# Minibinder interface review: a putative Lactobacillus acetyltransferase

Target, a putative acetyltransferase from Lactobacillus: MTELNCRLATEADLAALCQFYQDICAHQKDDQFGADWHWGIYPREKDIAEAIAQKRAVVGIKDGKIASAGILTVGNDPLYSKFAWPTPAEDNEIAVLHLYGVHPSFRRQGLSSVLLTFIRDQAKKLGCKSIRLDSMDGNVPARRLYEKNGWRFVSQETVYYDDIGDCKVDLLELAL

Starting design, a 76-residue minibinder: GALLSELAAKRYRLFMKRLMEEMGDKLKDVTFEYDKETKELYAKDKDGNTSETKLTVDPEEAEVIIDYDEDAVKNQ

This is the structural model for those sequences.
Amino acid sequence: MTELNCRLATEADLAALCQFYQDICAHQKDDQFGADWHWGIYPREKDIAEAIAQKRAVVGIKDGKIASAGILTVGNDPLYSKFAWPTPAEDNEIAVLHLYGVHPSFRRQGLSSVLLTFIRDQAKKLGCKSIRLDSMDGNVPARRLYEKNGWRFVSQETVYYDDIGDCKVDLLELAL
Amino acid sequence: GALLSELAAKRYRLFMKRLMEEMGDKLKDVTFEYDKETKELYAKDKDGNTSETKLTVDPEEAEVIIDYDEDAVKNQ
């Protein structure tokens, strides 16, 4: 039986949550589909501290440790406004999911979807009609996870046209 | 601080990687600037020299990247 305690992070969680993201960043060089994050550039401690202070950071606790986390903001991403999204919503009714991950030590325990249920409920409490995100085209596990949890594919966009090749991202939205 | 979409974070990381290769330790003392006519984001050092590294981005994306980076500098 999987027991994950999902809650908002508090200031007491700052050190542990920073370590959670540092551990993901350190491990991702060995992952084919790892996050493209760099601790100290993006994300950095200030990002985590502000998310906690604004009650935007969510954590899933297992065995007294942060097993999963993410940051849920309200307000459309500035770069998303140029795209057509299926759910009509005002800026204050749009949530964006950032920095969602499971700690490498807790992978393959069925935990990835559990915190997403909590995140969905949090977005509803905040008055949102949708949760938006983007995911790199080749990241099949991430896209599969979101689709299994009710996110729908919106479109695929090309973003790095002019240098060493185009990079494609999938835009996904969960209607609430 | 604003958080970045994965889209913006990937561009910021790419830009920073290329700037680190070009400038090394001098990167700690630069500011980012954007040329609206060429749609190029670049670094400018304390002596007024501009980086050869450029990132072609839309103005809104440049603003997001600049705001994110300036927030890091102000808190040093």

The binder's N-terminal loop lay against target Y42, I71, Y80 and H98. Its first helix ran past target D36, W37, I41 and D134 and the stretch from V159 to V169, while its third helix faced target R44, K46, D47, P78 and L79. All structures and binding effects described here were computed, and none was measured.

Edits are named by binder position. Each variant was built on, and compared with, the best design up to that point, called the template.

## The N-terminal loop and the flanking helices

The predicted effect of L3F/Y12F/K17F/D69A on binding was strongly favorable. F3 kept the leucine's contacts with target D47, I71 and H98 and also reached A51 and L99, suggesting that the larger ring filled this partly nonpolar pocket better. F17 settled against target H38 and I41, where the lysine had found no steady partner. F12 stayed on target I41, and position 69 made no lasting contact before or after. This variant could not apportion the credit, and all four edits were carried into the new template.

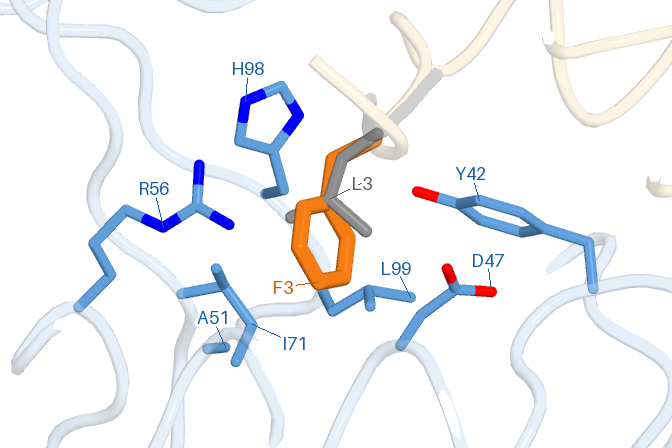
L3F among target D47, A51, I71, H98 and L99, with the old side chain in gray, the new one in orange and target residues in blue. Dashes in these pictures mark polar contacts in a single prediction; the discussion ignores those that don't recur across predictions.

With R18F/D58P/E61Y/Y68R, modelled binding suffered badly. F18 traded a hydrogen bond to the backbone of target D163 for contact with I164, and P58 gave up a salt bridge to target K82 while touching L79. Y61 hydrogen-bonded to target D77. R68 formed a salt bridge with target D47 but sat near the positive R44. The lost polar links may have mattered, although no single edit could be blamed.

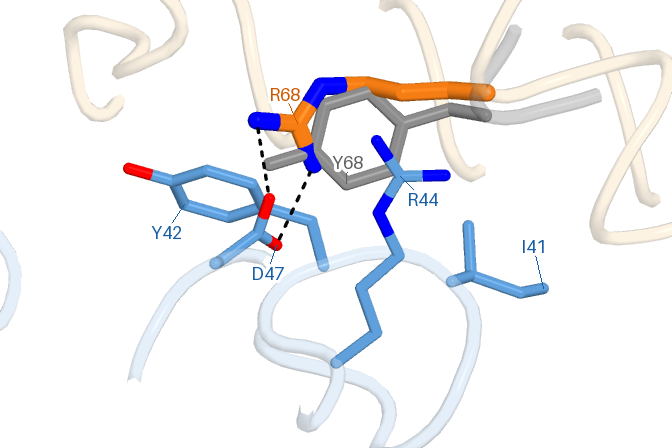
Y68R beside target I41, Y42, R44 and D47.

For F3Y/E61V/Y68A/D71Y, predicted affinity declined. Y3 hydrogen-bonded to the backbone of target D47 and A51 but no longer reached L99. V61 only grazed target P78, A68 lost the tyrosine's contacts with target Y42 and D47, and Y71 forfeited salt bridges to target R44 and K46. The loosened grip of the third helix was a plausible cause.

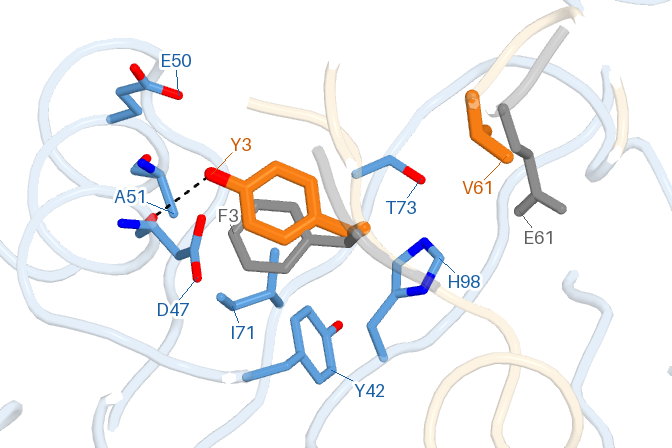
F3Y and E61V, with target Y42, D47, A51, I71, T73 and H98 drawn.

Relative to the template, L7Y/A9L/E61K/D67E was also computed to bind less well. Y7 kept its backbone hydrogen bond to target D134 but lost the leucine's contacts with M136, Y161 and C167, and binder R11 left target Y161 and I164. L9 added contact with target D36, K61 stayed by target P78, and E67 preserved the salt bridges to target R44 and K46. The bulkier, more polar tyrosine may have fitted poorly in the hydrophobic patch, but it was not tested alone.

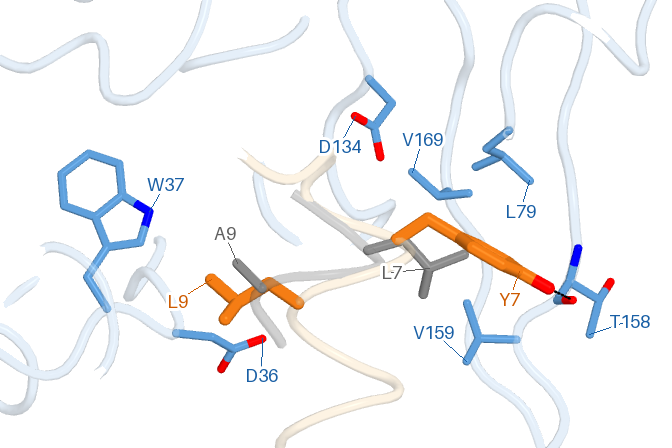
L7Y and A9L near target D36, L79, D134, V159 and V169.

The consequence of Y68P was much weaker predicted binding. The tyrosine had rested against target Y42, R44 and D47 and hydrogen-bonded to D47, whereas proline touched only R44. Proline also lacks the backbone NH that a helix relies on, so the penalty probably combined lost contacts with strain in the third helix.

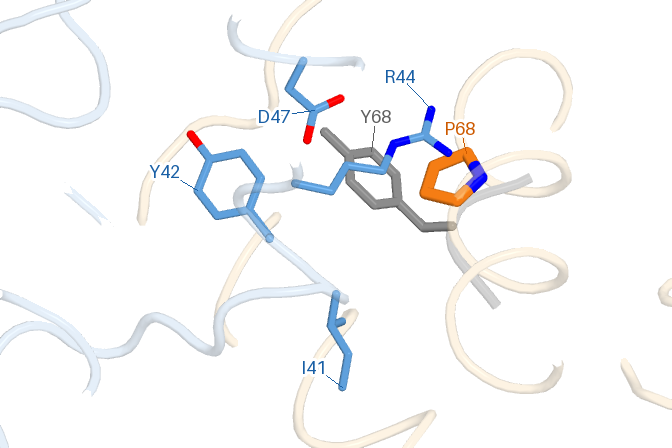
Y68P with target I41, Y42, R44 and D47.

## The first helix, from target W37 to C167

The computed affinity of E6N came out behind the template's. The glutamate had hydrogen-bonded to target W37 and lain against both W37 and D134. Asparagine kept the main-chain hydrogen bond to target D134 and added a bond to that residue's backbone, but lost W37 and the close packing with D134. The new bond apparently did not make up for this.

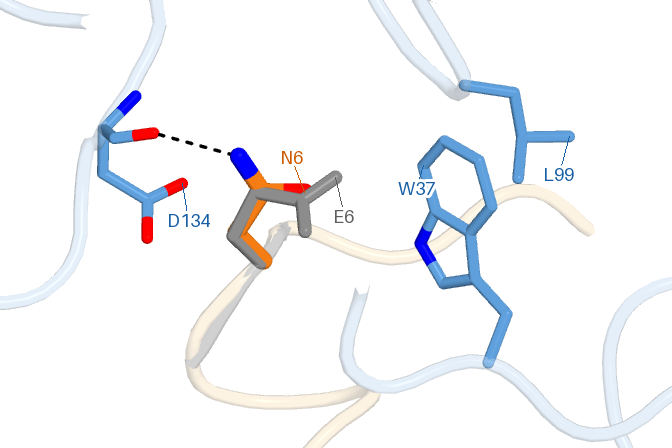
E6N near target W37, L99 and D134.

R11Y had a strongly unfavorable effect on predicted binding. The tyrosine still touched target Y161 and I164 and hydrogen-bonded to the backbone of V159, D166 and C167, but the arginine's salt bridge to target D163 was gone. Binder E6 also lost its hold on target D134. A flexible, positive side chain seemed to suit this acidic loop better than a rigid ring, despite the ring's new hydrogen bonds.

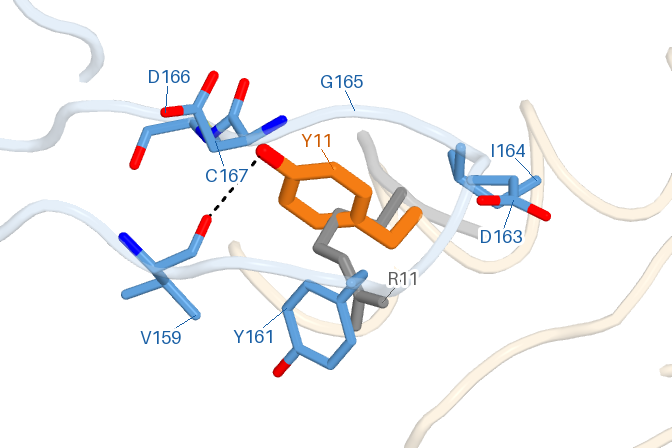
R11Y alongside target V159, Y161, D163, I164, D166 and C167.

With E6L, modelled binding suffered heavily. Leucine retained the backbone hydrogen bond to target D134, but its side chain lay against target S135 and M136 instead of W37 and D134. Binder K10 lost its own contact with target M136, suggesting that the leucine had crowded it out.

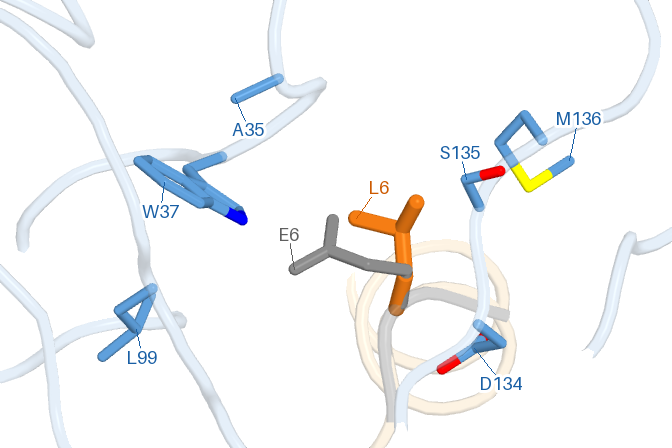
E6L among target W37, D134, S135 and M136.

For E6V, predicted affinity held about steady, and the template was kept. Valine lost target W37 too, but stayed against D134, kept the backbone hydrogen bond to it and touched M136. Neither the negative charge nor the bond to target W37 therefore appeared essential.

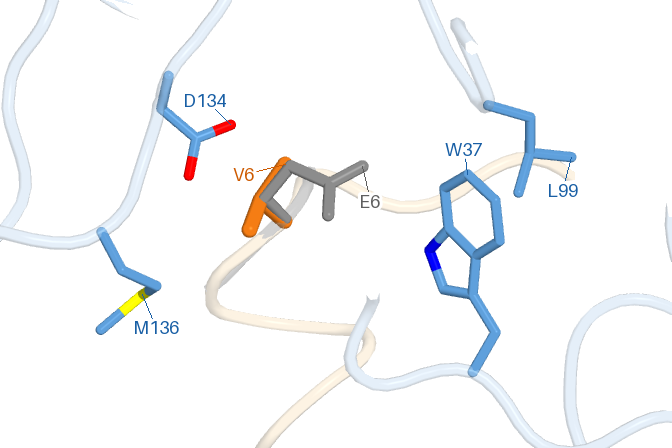
E6V with target W37, D134 and M136.

Relative to the template, E6Q likewise left computed binding essentially unchanged. Glutamine gave up target W37 while preserving both the backbone bond and the side-chain contact with D134. Across the substitutions at position 6, the tolerated residues stayed snug against target D134 and the penalized ones did not, so that fit was probably what mattered. E6 remained in the template.

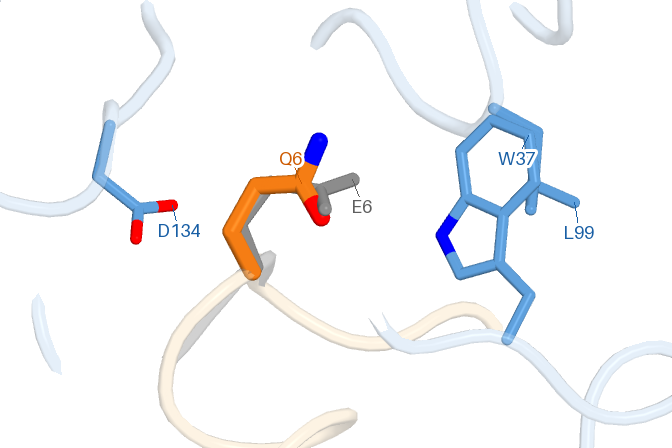
E6Q near target W37, L99 and D134.

## The third helix and the N-terminal loop

S5L/E61A/Y68F/D71F resulted in greatly weakened predicted binding. L5 spread across target D77, L79, Y80 and H98 but lost the serine's backbone hydrogen bond to D77. A61, F68 and F71 made no steady contact with the target. The binder shifted as a whole, and its F3 left target D47, A51 and I71. Stripping polar groups from the helix that faced a charged surface may have released it, though the leucine could also have driven the move.

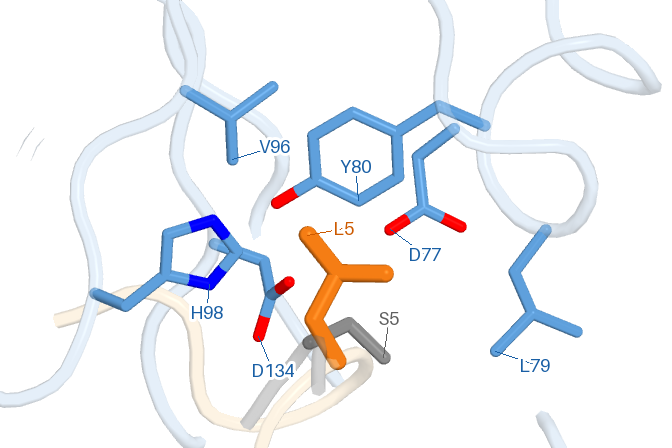
S5L beside target D77, L79, Y80 and H98.

The predicted affinity of Y68R on its own came out ahead of the template's. Arginine kept the contact with target Y42 and replaced the tyrosine's hydrogen bond to D47 with a salt bridge, which apparently outweighed the like charge of nearby target R44. Binder F3 also gained target T73, and binder A72 gained target I41. Y68R was carried into the template. Its result suggested that the loss with R18F/D58P/E61Y/Y68R had come from the companion edits or from the combination.

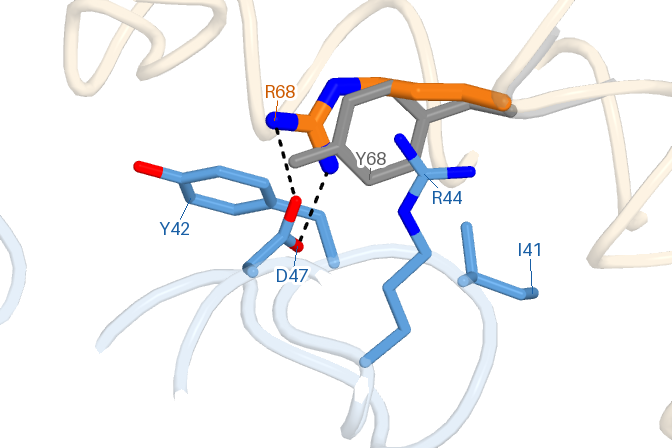
Y68R with target I41, Y42, R44 and D47.

The computed effect of L4S/L7W/L14H/E61M on binding was unfavorable. S4 hydrogen-bonded to target D77, but the leucine's backbone bonds to target Y42 and H98 disappeared, and binder F3 came away from target D47, A51 and I71. W7 reached target Y80, F83 and L171 while losing M136, Y161 and C167. H14 touched target I164, and M61 lost target P78. Rearrangement of the N-terminal loop was a likely cost, but could not be traced to one edit.

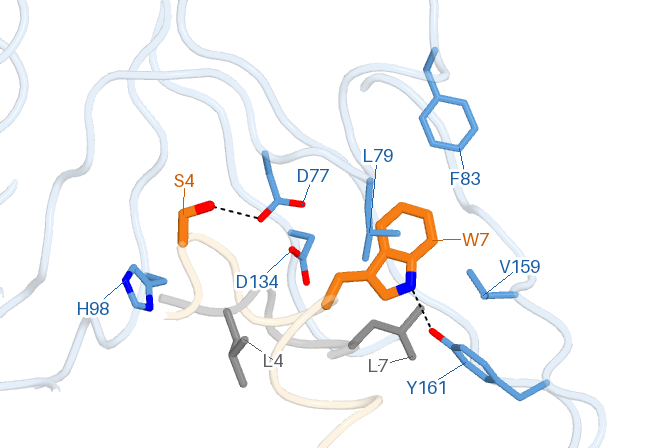
L7W and L4S amid target D77, L79, F83, H98, D134, V159 and Y161.

## The first helix at target I41 and D163

With F12D, binding was predicted to suffer. The phenylalanine had leaned on target I41, whereas aspartate, short and charged, found no steady partner. Binder L7 also lost target M136 and Y161, and binder R11 lost its salt bridge to target D163. The ring may thus have helped to seat the helix as well as covering a hydrophobic side chain.

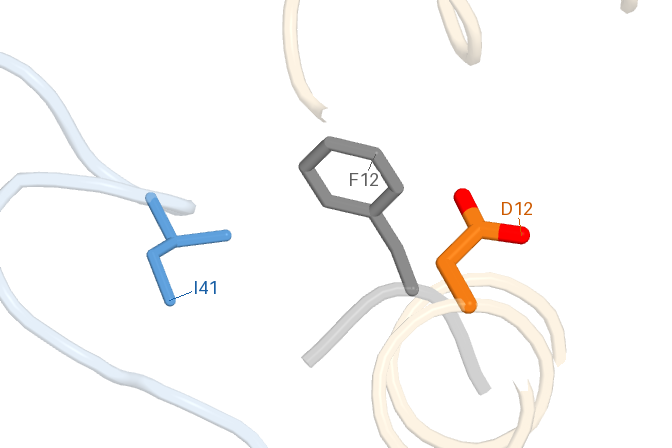
F12D next to target I41.

For R18K, modelled affinity stayed about level. Lysine made the same hydrogen bond to the backbone of target D163 as arginine had, so either long, positive donor seemed adequate. The template kept R18.

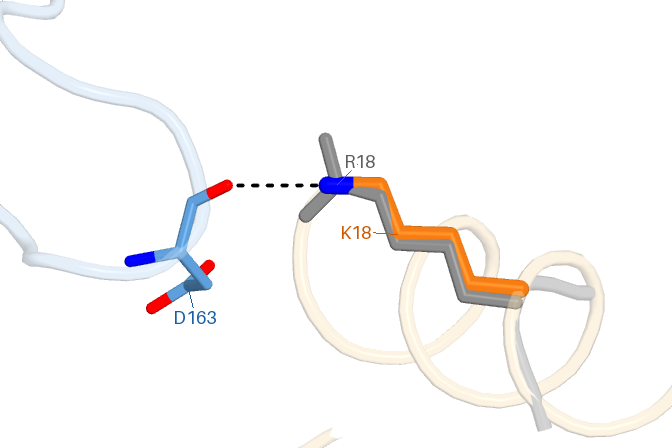
R18K beside target D163.

Relative to the template, predicted binding deteriorated with F12Y, a return to the starting residue. Tyrosine kept target I41 and added Y42. Elsewhere, binder M20 gained contact with target I41 and binder A72 lost it. These contacts did not clearly explain the decline, though a hydroxyl with no evident hydrogen-bond partner could be costly beside a nonpolar surface. Together with F12D, the result pointed to a preference for a nonpolar side chain here.

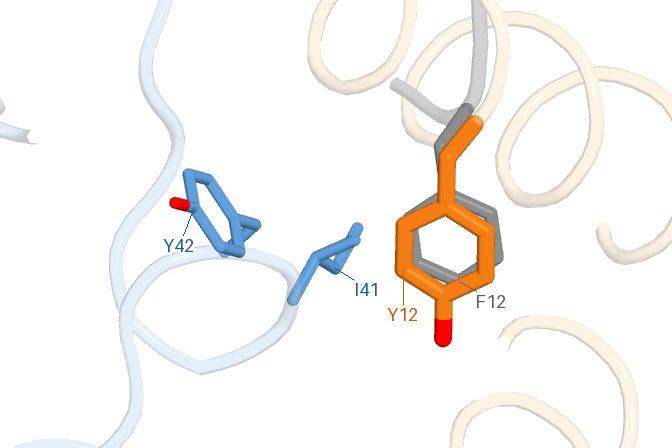
F12Y with target I41 and Y42.

## The interface as a whole

The best design carried L3F/Y12F/K17F/Y68R/D69A. It was predicted to bind far better than the starting design, and its interface was modelled with confidence.

Final sequence: GAFLSELAAKRFRLFMFRLMEEMGDKLKDVTFEYDKETKELYAKDKDGNTSETKLTVDPEEAEVIIDRAEDAVKNQ

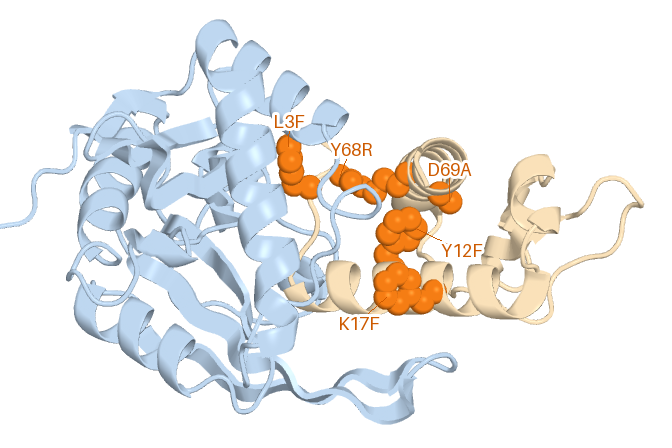
The whole final complex, with the target in pale blue, the binder in pale orange and the side chains that differ from the start as orange spheres.

The predictions favored hydrophobic anchors on the binder's N-terminal loop and first helix: F3 in the pocket around target I71, H98 and L99, L7 against target L79, M136 and Y161, and F12 and F17 over target I41. Of these, only position 12 was tested alone, and there phenylalanine beat both tyrosine and aspartate. Backbone hydrogen bonds from binder residues 4 to 7 to target Y42, H98, D77 and D134 completed this core.

Around it, the predictions favored complementary charge: binder R68 for target D47, R11 for target D163, and arginine or lysine at 18 for the D163 backbone. The best design also kept acidic residues at 67 and 71 facing target R44 and K46, and D58 facing target K82. Position 6 accepted glutamate, glutamine or valine, all of which stayed against target D134.

The predictions argued against proline at 68, tyrosine at 11, and leucine or asparagine at 6. Less directly, since these came in combined variants, they also disfavored large aromatics at 7, loss of the acid at 71, and changes that drew binder F3 out of its pocket.